Researcher: A phenylalanine sits on a helix of our target, a bacterial nucleotidyltransferase, near several acidic side chains. The binder is a nanobody, numbered sequentially along its chain, as is the target.

Target: MLTLRQILDRIQAHKASLRKKYNIRSIAVFGSYVRQEQSSKSDIDVLVEFERPPGLDFVDLADELEVIVGAPVDLVSRGALSQRGYESIAPDLRYV

Starting nanobody: QVQLVESGGGPVEAGGSLRLSCAASGRRVKYLDIAWFRQAPGKEREFLSVLSLRLNITSIADSVKGRFTMSRDPAKITVYLQMNGLKPEDTAVYYCAAGYDVDYDSLGDPSQYSDWGQGTQVTVSS

Computed backbone of the complex, before any changes:
Amino acid sequence: MLTLRQILDRIQAHKASLRKKYNIRSIAVFGSYVRQEQSSKSDIDVLVEFERPPGLDFVDLADELEVIVGAPVDLVSRGALSQRGYESIAPDLRYV
Amino acid sequence: QVQLVESGGGPVEAGGSLRLSCAASGRRVKYLDIAWFRQAPGKEREFLSVLSLRLNITSIADSVKGRFTMSRDPAKITVYLQMNGLKPEDTAVYYCAAGYDVDYDSLGDPSQYSDWGQGTQVTVSS
């Protein structure tokens, strides 16, 4: 089972490429992996902020992140969250 | 890329109800935001509602709040627009639309929705 450290390290190794290719302002991990509550069924929750609306880049990024980390990823963009939704996950965010 | 198929439109008397369906298929459909718009003759498309399949949250335009509700089938990638208390001014072509990362601060911007259905006609008689 992957650890939070392994997930962060894998994403960090590709961060410059991902930022350039997908126009990413920031990327963070959150959810059960950060709280160490993950199970074998847990997706890795990733928050991304794009510099501009991503269109299909959103799903291309989701696919690429799954390849990078080697596990299912649940991608959320900052633009899709209300302020209240963001506040609910903010304590768990671990930026890469 | 997704395909969207609307159904459920047709004639209805004022005060009546209809339920529209939008079936989605294609790439990574779980990430879709699926919206309903309508367009009356000679008017611009009007945003009505959106549902985030991934977050399972909805937003309804003020103009139809209380009369229209949006829901989904948890077993299928299908969303519904329940329309109650229909009025002649609700007569329009109703479209479903999908985008992968819709900005909830500009829900009515059609350019955010990469895929659109063919539309289904709703005609409300007095």

Modeller: The structures are models, so every effect on binding is a prediction, not a measurement. Each mutant is compared with the parent sequence, the best design so far. The starting nanobody has no reliable placement on the target.

Researcher: Then Lys30, in the binder's CDR1 loop, has no known contacts. Does Lys30Ile improve or worsen binding?

Modeller: It worsens predicted binding. The mutant has no settled position either, so contacts cannot say why.

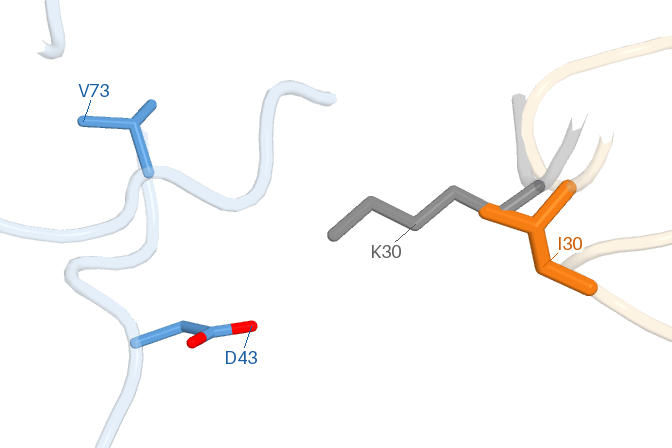
Lys30Ile, with the old side chain gray, the new one orange, and target residues Asp43 and Val73 blue. Throughout, dashed lines are the polar contacts of just the one model drawn; the text counts only contacts that most of the models share.

Researcher: Binder Tyr31, next door, also lacks defined partners. True or false: with Tyr31Met, the nanobody binds less well.

Modeller: True, as modelled. A flexible chain replaces the ring and hydroxyl, and the placement stays uncertain.

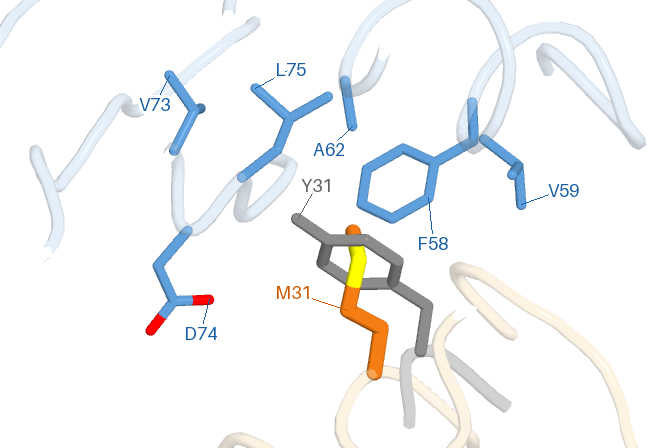
Tyr31Met with target residues including Phe58, Val73 and Leu75.

Researcher: Is the binder improved by Arg27Glu, a charge reversal at another unplaced CDR1 residue?

Modeller: It appears not; predicted binding worsens. An acid could be unwelcome near the target's acids, but no dependable complex supports that guess.

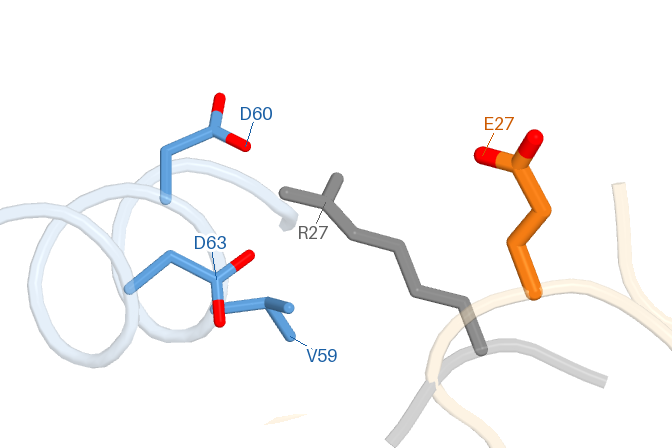
Arg27Glu with target Val59, Asp60 and Asp63.

Researcher: In CDR2, binder Arg54 has no assignable contacts. Does Arg54Trp help or hurt?

Modeller: It is expected to hurt. The bulky ring brings no clear binding position, and the cause remains open.

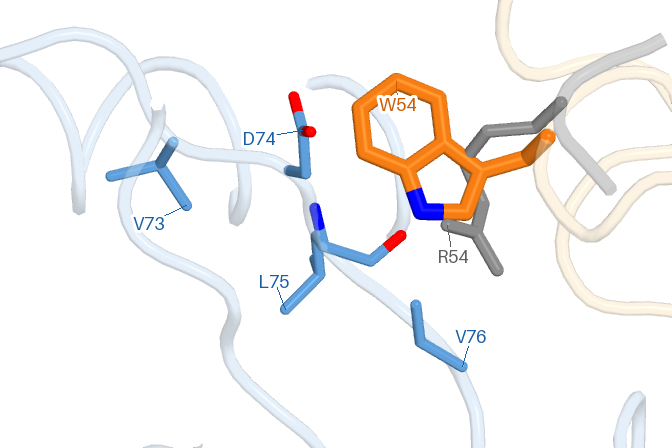
Arg54Trp with target Val73 through Val76.

Researcher: Binder Tyr104, in CDR3, is likewise unplaced. True or false: Tyr104Arg weakens binding.

Modeller: False; predicted binding improves, and the nanobody now docks convincingly. Arg104 forms a backbone-to-backbone hydrogen bond with target Gly79 and rests against Ala80, Leu81 and Ser82. It makes no salt bridge, so I infer that its long, flexible chain lets the loop settle here. This mutant becomes the parent sequence.

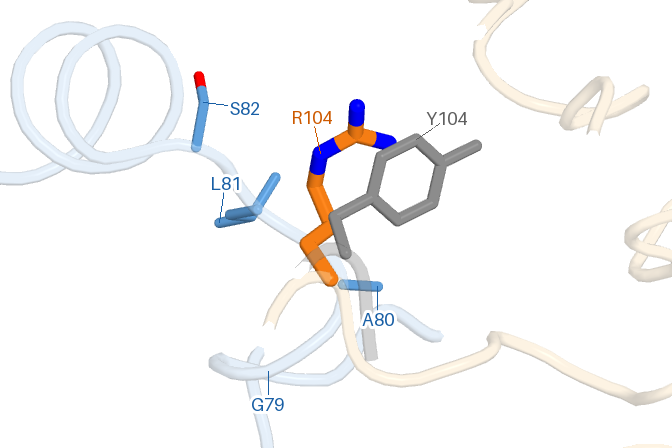
Tyr104Arg with target Gly79 through Ser82.

Researcher: Binder Tyr31 now lies against target Phe58, Ala62 and Leu75, and hydrogen-bonds to the backbone of Val73 and Leu75. Is Tyr31Phe an improvement?

Modeller: It appears not; computed binding worsens. The ring keeps target Phe58 and Ala62 and meets Asp74, while binder Arg28 gains contact with Ala62 and Asp63. But both hydrogen bonds vanish, suggesting that the hydroxyl anchors this loop to the target's strand.

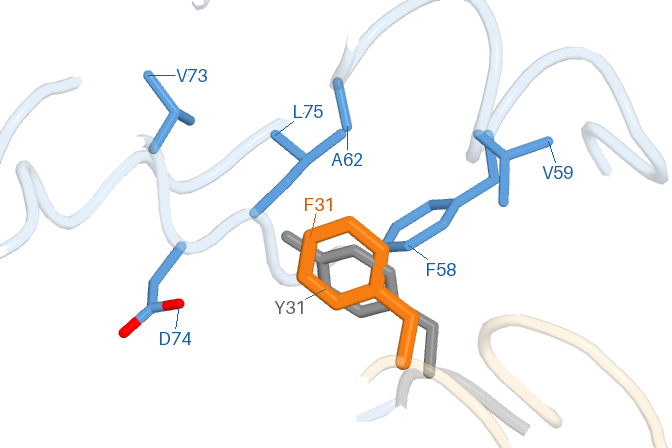
Tyr31Phe with target residues including Phe58, Ala62, Val73 and Leu75.

Researcher: Binder Tyr100, in CDR3, nestles against target Leu56, Phe58 and Val59. Does Tyr100Arg improve or worsen binding?

Modeller: It greatly worsens predicted binding, and the docking becomes unreliable. A charged chain is probably a poor substitute for a tyrosine against three hydrophobic residues.

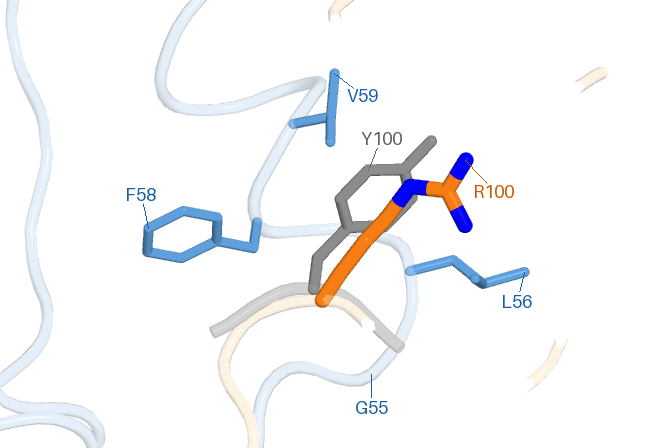
Tyr100Arg with target Gly55, Leu56, Phe58 and Val59.

Researcher: Binder Arg28 touches target Val59 and forms salt bridges with Asp63 and Glu66. True or false: Arg28Tyr binds less well than the parent sequence.

Modeller: True, far less well in the prediction, with no trustworthy placement left. Tyrosine cannot pair its way across those two acids as a cation can, which likely explains the loss.

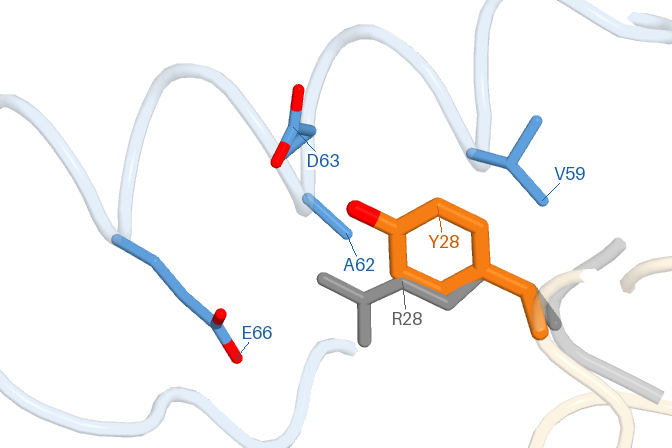
Arg28Tyr with target Val59, Ala62, Asp63 and Glu66.

Researcher: Back at the binder tyrosine touching target Leu56, Phe58 and Val59, does Tyr100Phe improve things?

Modeller: It appears not; modelled binding worsens, though less than with arginine, and the position again becomes uncertain. A ring alone seems insufficient. Tyr100 shows no hydrogen bond to the target, so its contacts do not explain why the hydroxyl matters.

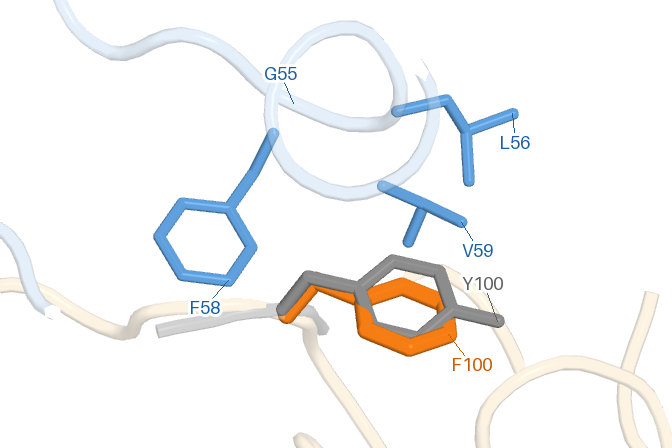
Tyr100Phe with target Gly55, Leu56, Phe58 and Val59.

Researcher: Binder Asp101 touches target Phe58 and Ser77, hydrogen-bonding to that serine's side chain and backbone. Which way does Asp101Ser move binding?

Modeller: It improves predicted binding, even though Ser101 keeps only the Phe58 contact. Perhaps stripping water from a carboxylate beside that ring costs more than the hydrogen bonds repay. The parent sequence now carries Asp101Ser/Tyr104Arg.

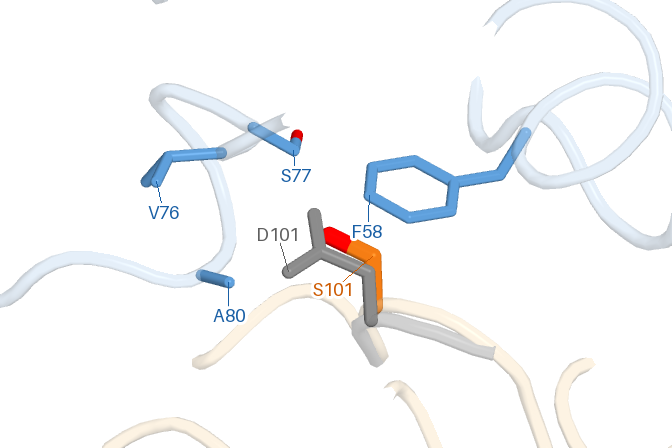
Asp101Ser with target Phe58, Val76, Ser77 and Ala80.

Researcher: Binder Arg27 leans on target Val59 and makes salt bridges with Asp60 and Asp63. True or false: Arg27Trp costs affinity.

Modeller: True; the predicted cost is large, and the model no longer places the nanobody with confidence. Tryptophan and the earlier glutamate both remove the positive charge, which this acidic helix appears to need.

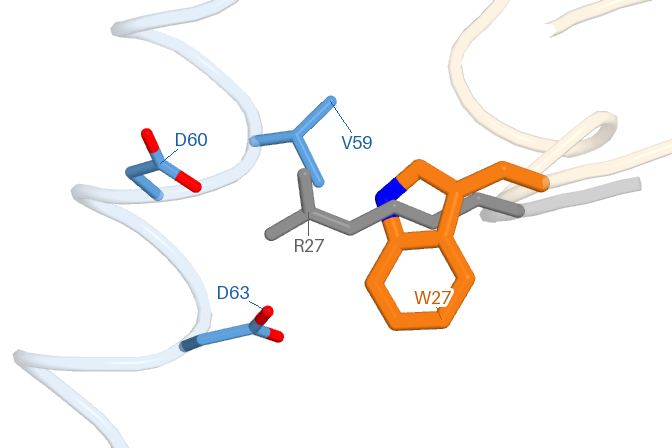
Arg27Trp with target Val59, Asp60 and Asp63.

Researcher: In this parent sequence, Tyr31 retains its packing and its bonds to the backbone of target Val73 and Leu75. Is the binder improved by Tyr31Phe here?

Modeller: It appears not; expected binding worsens again. Phe31 touches target Phe58 and Asp74, and binder Arg28 picks up Ala62, but the hydrogen bonds are gone. Methionine cannot supply that hydroxyl either, so one explanation fits both replacements.

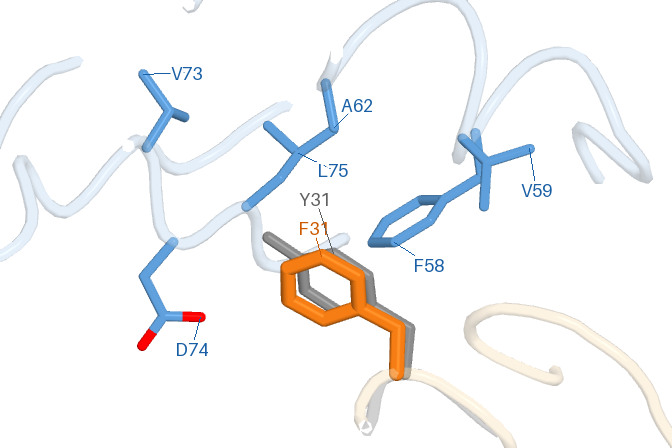
Tyr31Phe with target residues including Phe58, Asp74 and Leu75.

Researcher: Binder Tyr100 still covers target Leu56, Phe58 and Val59. Is Tyr100Lys better or worse?

Modeller: Far worse by prediction, and no stable placement emerges. Like arginine, lysine presumably puts charge against a greasy patch while giving up whatever tyrosine offers beyond phenylalanine.

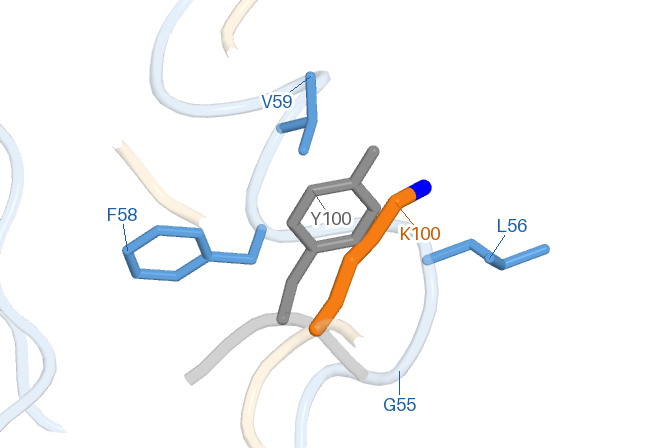
Tyr100Lys with target Gly55, Leu56, Phe58 and Val59.

Researcher: Binder Asp103, in CDR3, contacts only target Gly79. True or false: Asp103Tyr weakens binding.

Modeller: False; it is predicted to bind about as well. The ring keeps target Gly79 and reaches Arg52, Pro53 and Pro54. Binder Gln112 also meets Pro53, while binder Leu55 leaves Ala80. Gains and losses may cancel, and the parent sequence keeps Asp103.

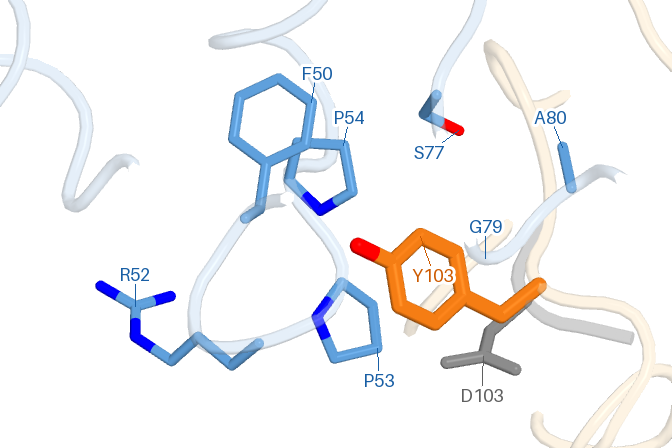
Asp103Tyr with target residues including Arg52, Pro53, Pro54 and Gly79.

Researcher: Binder Arg54 lies against target Asp74 and forms a salt bridge with it. Is the binder improved by Arg54His?

Modeller: It appears so, by a large predicted margin. His54 makes a hydrogen bond to Asp74 in place of the salt bridge. A compact polar ring may fit this strand better than long arginine or bulky tryptophan, although tryptophan was judged on an undocked nanobody. The contacts alone do not explain so large a gain. His54 joins the parent sequence.

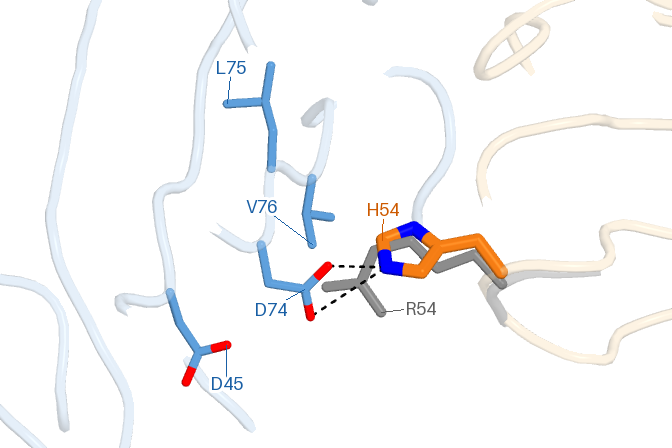
Arg54His with target Asp45, Asp74, Leu75 and Val76.

Researcher: With His54 present, binder Asp103 still touches just target Gly79. Does Asp103Tyr improve or worsen binding now?

Modeller: Neither; the prediction looks neutral. Tyrosine again adds target Arg52, Pro53 and Pro54, binder Gln112 reaches Pro53, and binder Ser101 gains a hydrogen bond to target Ser77. Extra contact along this edge seems to buy little, so Asp103 stays.

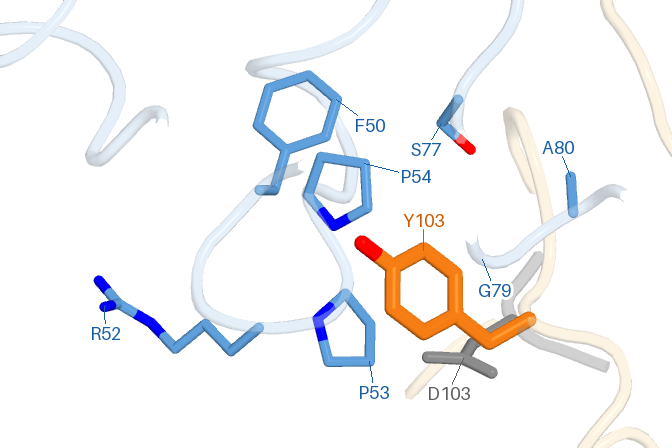
Asp103Tyr with target residues including Arg52, Pro53, Ser77 and Gly79.

Researcher: Which design comes out best overall?

Modeller: Arg54His/Asp101Ser/Tyr104Arg, which has a confidently modelled interface and far better predicted binding than the start.

Final nanobody: QVQLVESGGGPVEAGGSLRLSCAASGRRVKYLDIAWFRQAPGKEREFLSVLSLHLNITSIADSVKGRFTMSRDPAKITVYLQMNGLKPEDTAVYYCAAGYSVDRDSLGDPSQYSDWGQGTQVTVSS

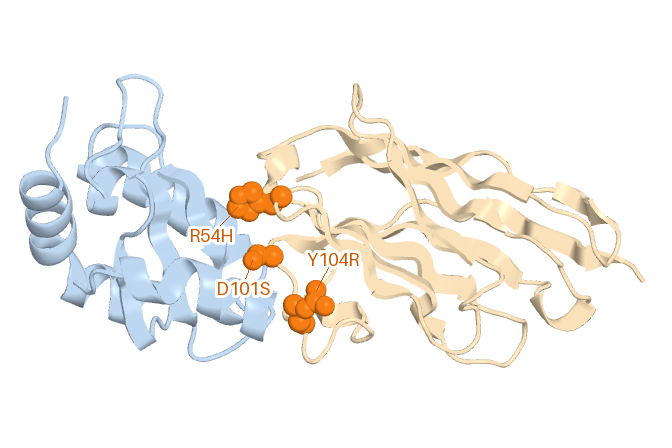
The final complex, with the target pale blue, the binder pale orange and the side chains changed from the start as orange spheres.

Researcher: What does this target want from a binder?

Modeller: The predictions favor arginines at binder positions 27 and 28, facing the target's Asp60, Asp63 and Glu66. They favor tyrosine at 100, covering target Leu56, Phe58 and Val59, and at 31, where it meets Phe58 and bonds to the backbone of Val73 and Leu75. Around that core, they prefer a compact histidine at 54 for target Asp74, a small neutral serine at 101 beside Phe58, and arginine at 104 along the stretch from target Gly79 to Leu81.

They argue against removing either CDR1 arginine, putting charge at 100 or an aspartate at 101, and trading either of those tyrosines even for phenylalanine. Enlarging 103 to tyrosine adds contacts without a predicted benefit.